The target is a YafO family toxin from Enterobacterales, part of a type II toxin-antitoxin system. The site is a positively charged patch made mostly of loops and helix, with a pair of hydrophobic side chains among the charges, and the design is a 65-residue, three-helix minibinder. All structures and outcomes here are computed predictions, plausible but not checked by experiment.

Target sequence: MSFSVSLNPDSCDRYFHAFFASHPDVPQQLAEDLLRDFELYKRYRRKPDYFGRDCRYDRPESIISSEIYHIHLDLVSSVPFNGQRIQFRQVSDTALVYTRGFFNEDAYSILAVLEPAHAMASAGNNALMRTFQHYADTFRNQN

Starting binder: SPDEEFSYDAFADALDEAERRGYDPDDLLLEAMESEGLDSSDDTIDRYNADGPEDFFHFIRRVLA

In silico complex, binder last:
Amino acid sequence: MSFSVSLNPDSCDRYFHAFFASHPDVPQQLAEDLLRDFELYKRYRRKPDYFGRDCRYDRPESIISSEIYHIHLDLVSSVPFNGQRIQFRQVSDTALVYTRGFFNEDAYSILAVLEPAHAMASAGNNALMRTFQHYADTFRNQN
Amino acid sequence: SPDEEFSYDAFADALDEAERRGYDPDDLLLEAMESEGLDSSDDTIDRYNADGPEDFFHFIRRVLA
Repeated sequence: MSFSVSLNPDSCDRYFHAFFASHPDVPQQLAEDLLRDFELYKRYRRKPDYFGRDCRYDRPESIISSEIYHIHLDLVSSVPFNGQRIQFRQVSDTALVYTRGFFNEDAYSILAVLEPAHAMASAGNNALMRTFQHYADTFRNQN
Repeated sequence: SPDEEFSYDAFADALDEAERRGYDPDDLLLEAMESEGLDSSDDTIDRYNADGPEDFFHFIRRVLA
């Protein structure tokens, strides 16, 4: 059992790197910080202040088996999430999308950074969710 | 019901109901942690959150029962 986190090779150009290219006011160093902070969070249970609600996507229902999750990110506030202590209440419209391995639950694949996250992941955008399902299933078939 | 199965919707509803009854949800979090013998340091709060909300949800449901 070995821990790992990586950018998904199928999704990262369009859904991770493109986010940072289109948001020049977000420091590029944050892309590297996200991977390190994600490892600290999942492996060592150390939540960075700017990580918020962490939930599985459950719509459409067919996506549930693909184990796709999202973490809300507060990239804009001087005090992330107004200093709230309950992680579930730490909500924003920017999300880090990830999946975890089927055979190795400590293997993680980062699929995307979405903004506006709720609109992009809404029931009206089932095509995007099926695309993420494909990326997640490809990863989970190997991990 | 304190035995209600966990779901994110049920958890959101429990937090909202607690607020409607006049509870401070942050105080409830600290009480839930204390009930498990946990301290209230920021690192411990982070670990309690990272373990997921199910234990906290059940604590809230017992308070509201």

At the start, binder Tyr8, Phe11 and Ala12 gather around target Phe88, while binder Leu29 and Phe56 cover target Ile86. Binder Asn49 hydrogen-bonds to the backbone nearby, and binder Glu19 and Asp51 form salt bridges with target Arg89 and Arg45, respectively. Each round modifies the reference, meaning the best design so far.

Round 1 tries Y8V+P25Q+D26I, and predicted binding is greatly reduced. Binder Tyr8, in helix 1, lies against target Cys55 and Phe88, while binder Pro25 and Asp26, in helix 2, only graze the area around target Ile86. The variant cannot be placed reliably, so its contacts are unknown. Valine may be too short to replace the ring, though any of the three changes could be responsible.

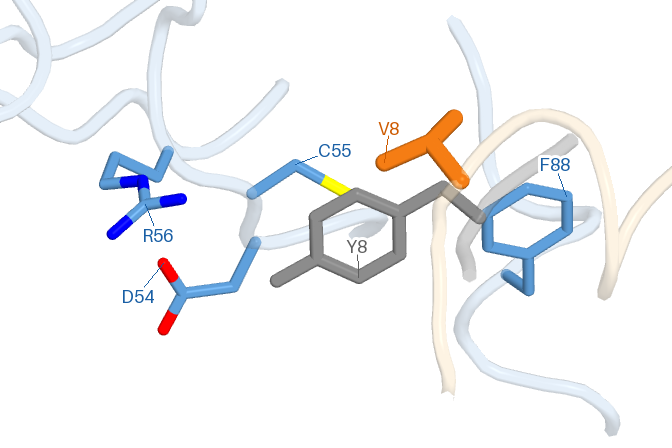
Y8V near target Cys55 and Phe88, with the old side chain in gray, the new one in orange and target residues in blue. Only one of the repeated predictions is pictured each time, with dashes for its possible hydrogen bonds; the description keeps to bonds found in a majority of the models.

With F11Y+D51I in round 2, predicted affinity falls sharply. Binder Tyr11 meets target Phe88 as phenylalanine did, but isoleucine at 51, in helix 3, gives up the salt bridge to target Arg45. Binder Ala12 and Leu29 also lose touch with target Phe88 and Arg85, respectively. New contacts, from binder Tyr8 to the backbone of target Arg56 and from binder Pro25 to target Ile86, do not compensate. The missing charge pair is a plausible cause.

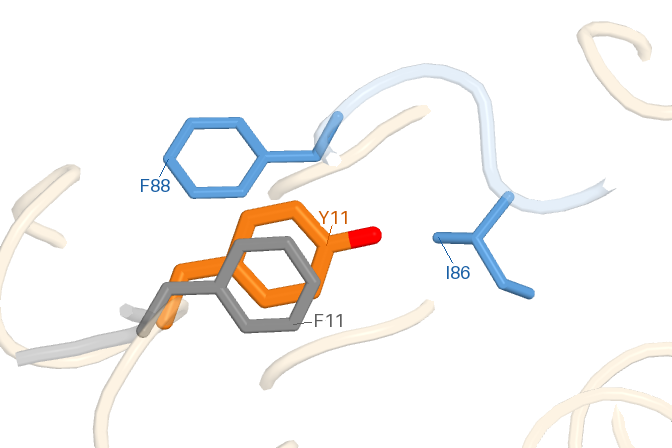
F11Y beside target Ile86 and Phe88.

Round 3, L29F+N49Y+F56I, is predicted to bind far worse. It reshapes both binder side chains covering target Ile86 and removes the amide that hydrogen-bonds to the backbone of target Arg85 and Gln87. No trustworthy complex emerges, but a bulky tyrosine is unlikely to reproduce those short-range bonds.

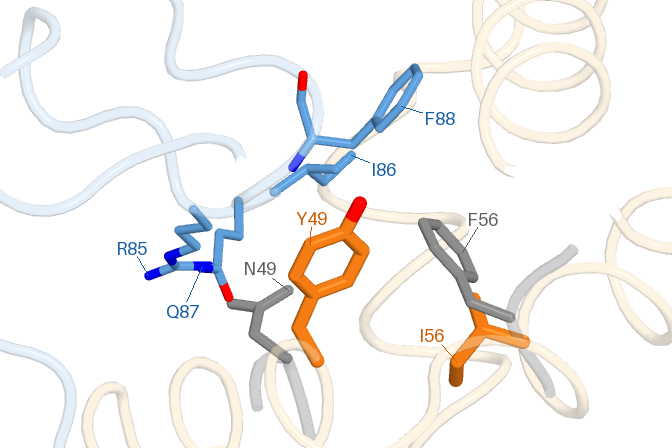
N49Y and F56I, overlaid on the reference pose, with target Arg85 through Phe88.

R47D+F56I, in round 4, underperforms badly in silico. Binder Arg47, in helix 3, rests against target Arg45 despite their like charges, so an acid looks attractive on paper. However, aspartate is much shorter, and the second change takes a ring away from target Ile86. The binding mode becomes uncertain, and the two effects cannot be separated.

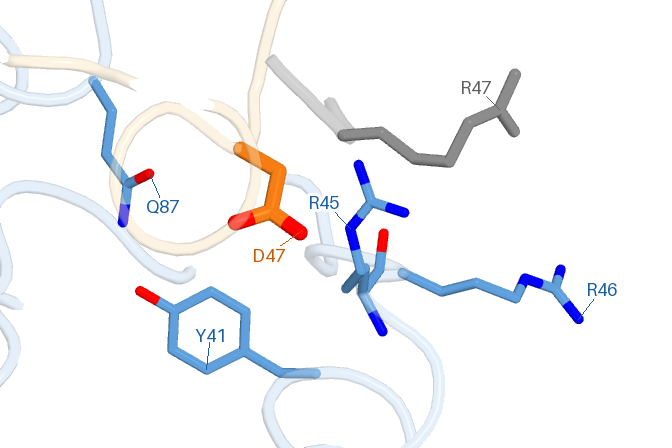
R47D, overlaid on the reference pose, near target Tyr41, Arg45 and Arg46.

In round 5, L15I+A50L+D51Y is predicted to diminish binding severely. In the reference, binder Leu15 touches target Arg89, and binder Ala50 and Asp51 meet target Arg45. The variant has no dependable placement. Two large neutral residues might crowd that arginine, and neither can supply its salt bridge.

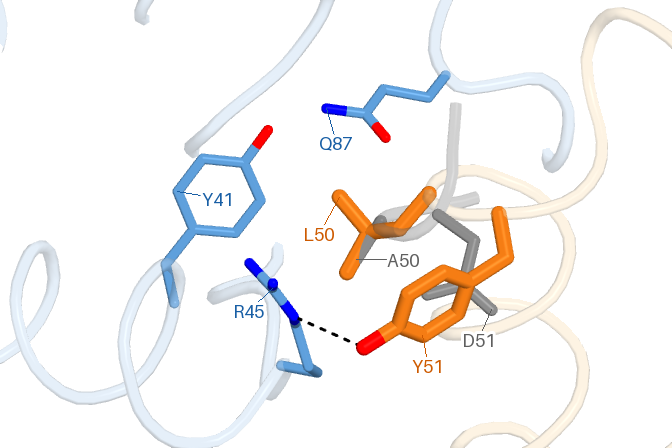
A50L and D51Y with target Tyr41, Arg45 and Gln87.

Round 6 combines Y8V+D46Y+N49Y, and predicted affinity drops steeply. The changes shorten the side chain facing target Phe88, remove an acid beside target Lys47 and replace the backbone-binding asparagine. The model cannot settle on a complex, perhaps because several anchors are disturbed together.

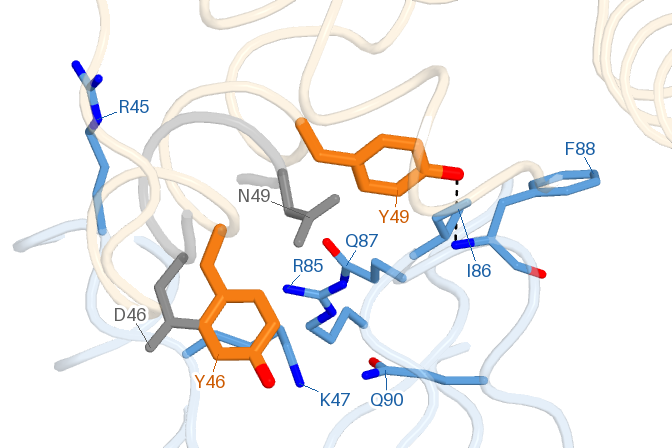
N49Y and D46Y near target Lys47, Arg85 and Gln87.

For Y8M+F11M+F56V in round 7, predicted binding is much reduced. Three binder rings that contact target Phe88 or Ile86 become flexible or smaller side chains, and the binder's position is left in doubt. All remain hydrophobic, which suggests that greasiness alone is not enough.

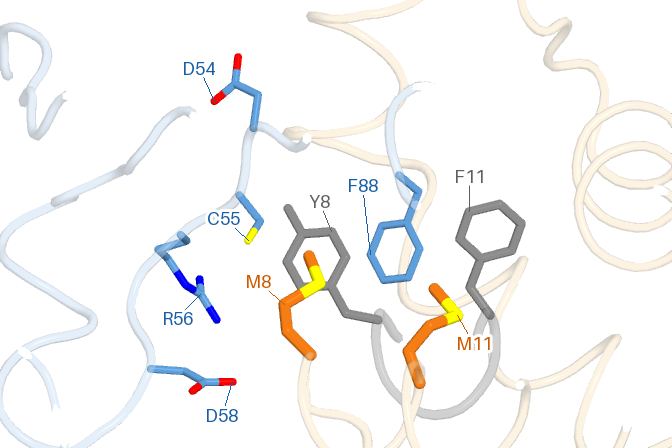
Y8M and F11M near target Cys55, Arg56 and Phe88.

Round 8 tries Y8Q+F11Y+D42E, and predicted binding is improved. Binder Gln8 keeps the contacts with target Cys55 and Phe88, and binder Tyr11 stays on that same phenylalanine. Binder Glu42, in helix 3, has no steady partner in this model. Elsewhere, binder Leu15 reaches target Ile86, and binder Asp26 and Asp46 gain hydrogen bonds to the backbone of target Arg85 and Lys47, respectively. The binder may be seating more snugly, though no single change can take the credit. All three enter the reference.

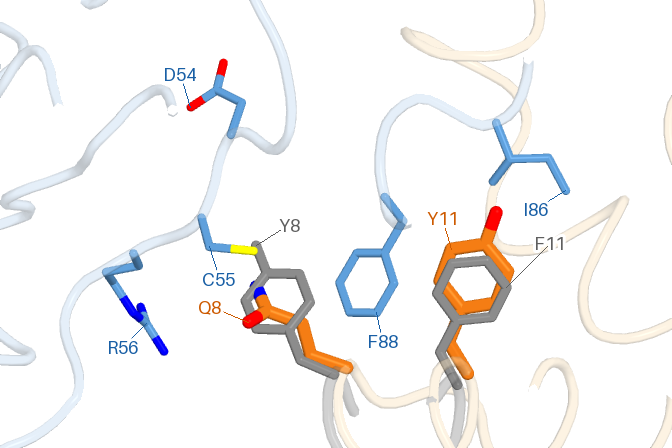
Y8Q and F11Y with target Cys55, Ile86 and Phe88.

L29E+F56L, in round 9, is predicted to bind far worse than this new reference. Binder Leu29, in helix 2, lies across target Arg85 and Ile86, and binder Phe56 meets that isoleucine from helix 3. No reliable arrangement is found. One plausible cost is putting a carboxylate against a hydrophobic side chain, even with an arginine next door.

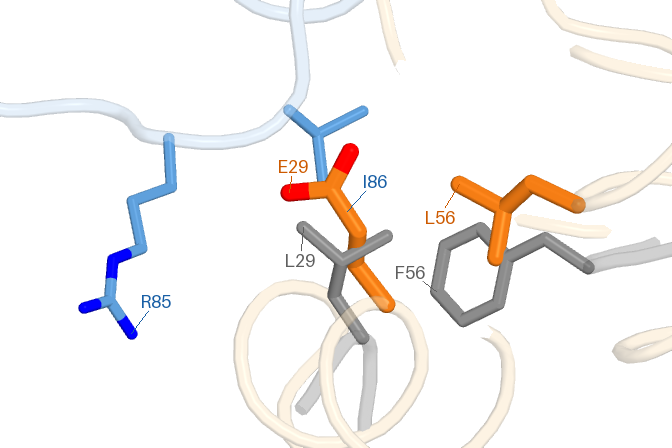
L29E and F56L beside target Arg85 and Ile86.

Round 10 makes L29A+F56G at the same positions, and predicted affinity falls a long way. The new contacts cannot be read with confidence, but such small residues would leave target Ile86 poorly covered. Glycine may also weaken helix 3.

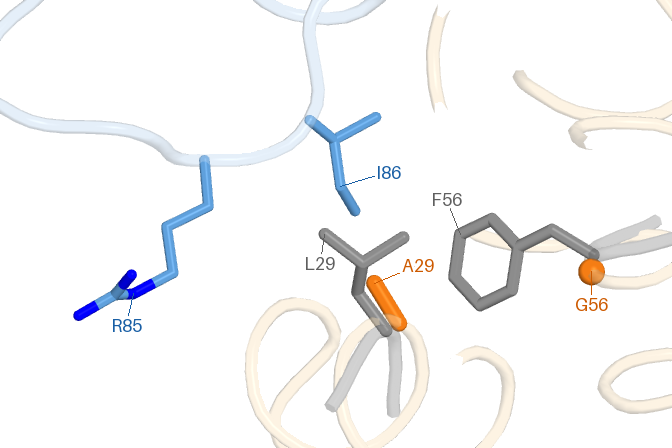
L29A and F56G, overlaid on the reference pose, with target Arg85 and Ile86.

In round 11, I45Y+D46E+R47L heavily underperforms in silico. In the reference, these consecutive helix 3 residues meet target Arg85, Lys47 and Arg45, in that order. The variant finds no convincing fit. Even aspartate to glutamate could matter, since an extra carbon can misalign a backbone hydrogen bond, but it is not tested alone.

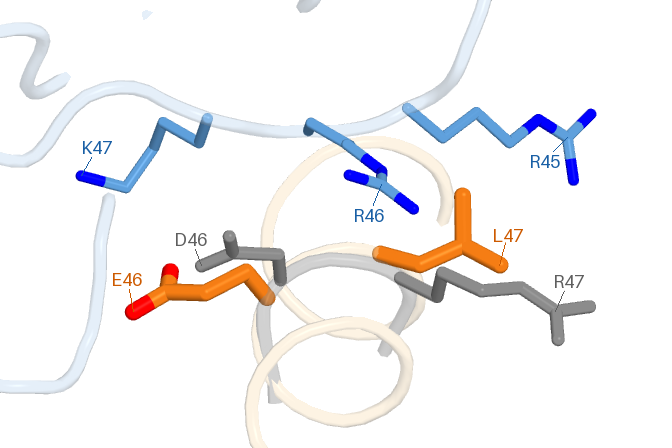
D46E and R47L near target Arg45, Arg46 and Lys47.

E31Q+R61Q, in round 12, is predicted to boost binding. Binder positions 31 and 61, in helices 2 and 3, have no steady target contact before or after, and the only interface difference is that binder Ile45 loses its contact with target Arg85. The contacts do not explain the gain. Both glutamines are carried forward.

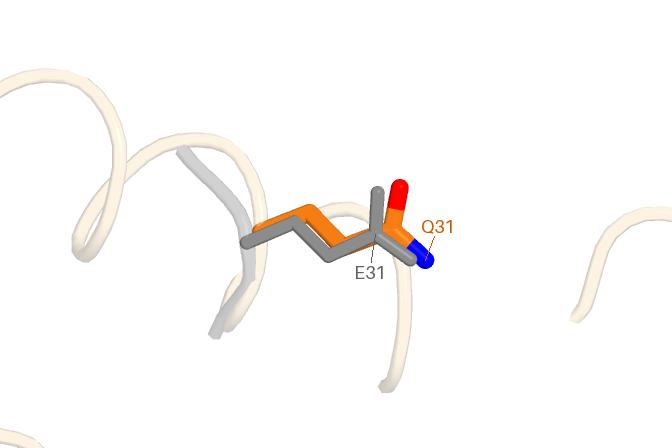
E31Q on the binder, with no target residue close enough to draw.

Round 13 brings Y11T+L15M+D46Y, and predicted binding is strongly reduced. The binder gives up its ring against target Phe88, its leucine against target Ile86 and Arg89, and the aspartate bonded to the backbone of target Lys47. Any of these losses might explain why the modelled complex becomes unreliable.

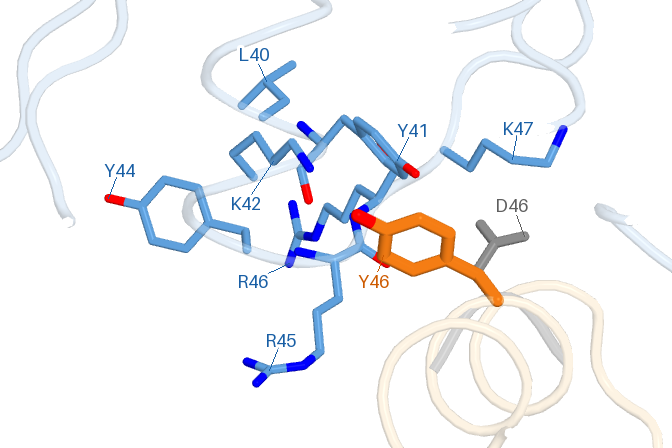
D46Y, overlaid on the reference pose, near target Tyr44 through Lys47.

With T44S+P53E+D55S in round 14, predicted affinity rises. None of these helix 3 positions has a steady target contact beforehand, and afterwards only binder Glu53 brushes target Phe88. Replacing a proline may regularize the helix, since proline lacks the backbone NH needed for helical hydrogen bonding, but that is an inference from a triple change. This variant becomes the reference.

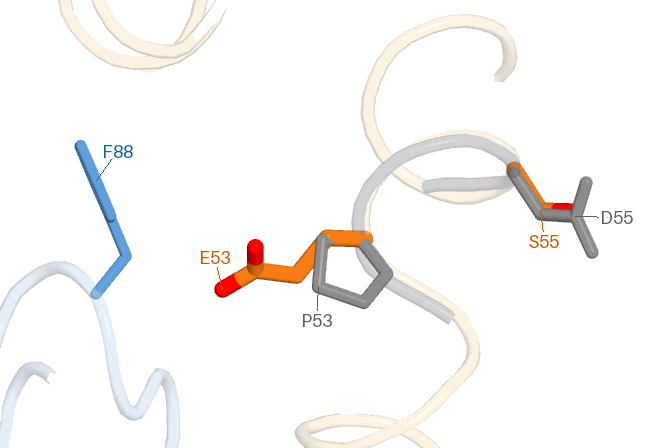
P53E and D55S with target Phe88.

Round 15, Q8M+E42W, is predicted to bind much worse. Binder Met8 still touches target Cys55 and Phe88. In the current reference, however, binder Glu42 forms a salt bridge with target Arg85, and tryptophan only rests against that arginine. Binder Leu15 also loses target Arg89. Trading a charge pair for bulk is a likely cost, though methionine may contribute.

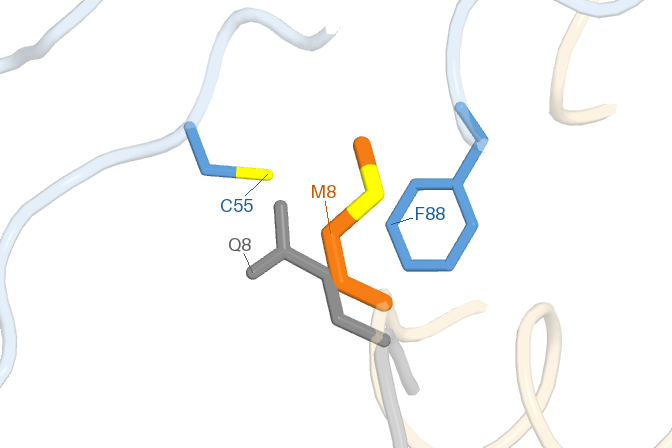
Q8M beside target Cys55 and Phe88.

In round 16, Q8V+L29D+R47Y is predicted to diminish binding greatly. It puts a short, branched residue where the binder meets target Cys55 and Phe88, an acid where it covers target Ile86, and a ring where it touches target Arg45. Placement is uncertain, but the result again fits a need for nonpolar cover at binder position 29.

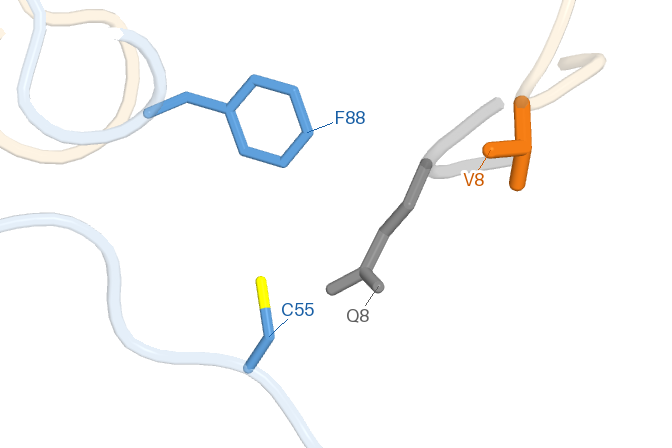
Q8V, overlaid on the reference pose, with target Cys55 and Phe88.

L29E+D46K, in round 17, underperforms by a wide margin in silico. Besides charging the position over target Ile86, it replaces the aspartate bonded to the backbone of target Lys47 with a lysine. Repulsion and the lost hydrogen bond could both hurt, though there is no dependable structure to check.

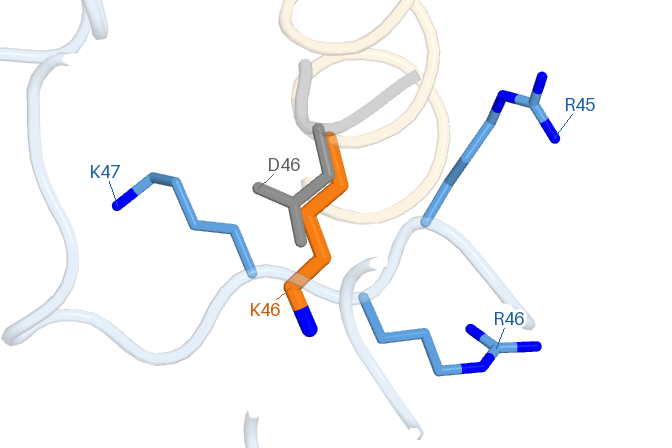
D46K, overlaid on the reference pose, near target Arg45, Arg46 and Lys47.

Round 18 tests E19D+E42W+I45Q, and predicted affinity falls sharply. In the reference, binder Glu19 and Glu42 pair with target Arg89 and Arg85, respectively, and binder Ile45 is back against the latter. The variant's binding mode is unresolved. Tryptophan cannot keep one salt bridge, and aspartate may be too short for the other.

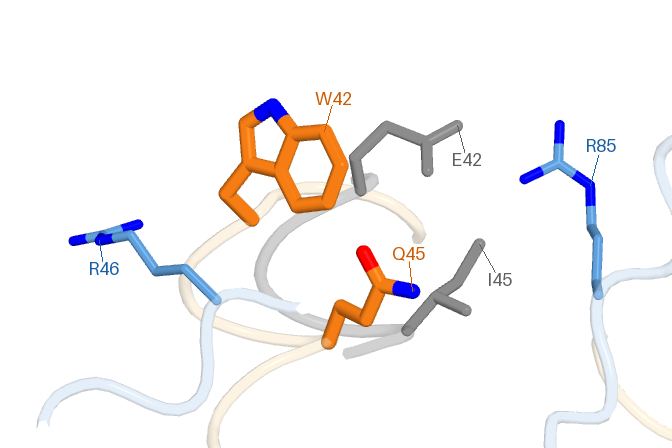
E42W and I45Q, overlaid on the reference pose, with target Arg46 and Arg85.

With Q8E+Y11F+F56L in round 19, predicted binding is essentially unchanged. Binder Glu8 still meets target Cys55 and Phe88, binder Phe11 stays on target Phe88, and binder Leu56 covers target Ile86, although binder Leu15 slips off it. The hydroxyl at 11 and the ring at 56 therefore look dispensable in this combination, which points to L29E as the likelier problem in round 9. The reference is kept.

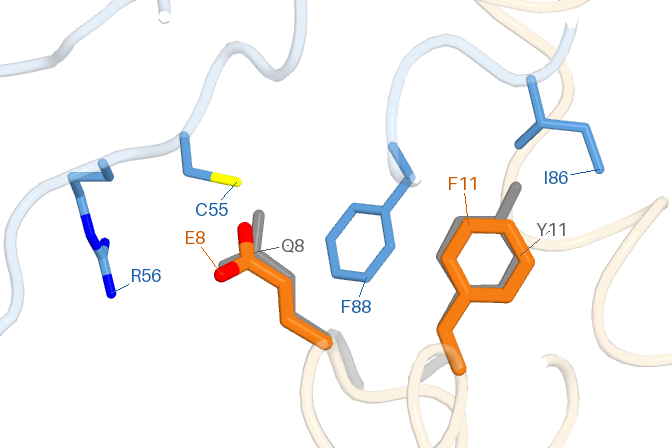
Q8E and Y11F near target Cys55, Ile86 and Phe88.

The best design overall is the one from round 14, carrying Y8Q+F11Y+E31Q+D42E+T44S+P53E+D55S+R61Q. It is predicted to bind far better than the start, and its interface is modelled with confidence.

Final binder: SPDEEFSQDAYADALDEAERRGYDPDDLLLQAMESEGLDSSEDSIDRYNADGEESFFHFIQRVLA

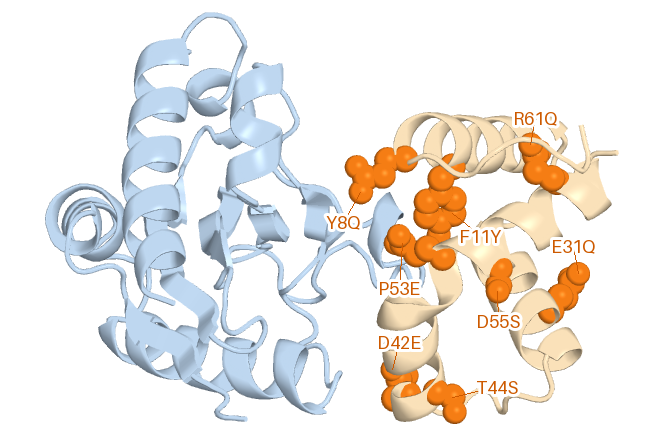
The whole final complex, with the target in pale blue, the binder in pale orange and side chains that differ from the start as orange spheres.

For this target, the predictions favor a binder that covers target Phe88 and Ile86 closely. On the binder, that means an aromatic ring at 11 beside Ala12, leucines at 15 and 29, and phenylalanine or leucine at 56. Binder position 8 accommodates glutamine, glutamate or the original tyrosine, whereas valine and methionine appear only in variants predicted to bind much worse.

Around that center, the predictions favor acids facing the target's arginines: binder Glu19 with target Arg89, binder Glu42 with target Arg85, and binder Asp51 with target Arg45. They also favor short polar side chains that hydrogen-bond to the target backbone, here binder Asp26, Asp46 and Asn49. Avoid charging or shrinking binder position 29, cutting 56 down to a small residue, or replacing those polar anchors with bulky neutral or positive side chains. Because every round bundles changes, these preferences are inferences. Positions with little or no target contact are worth exploring too, since two of the three predicted gains come from there.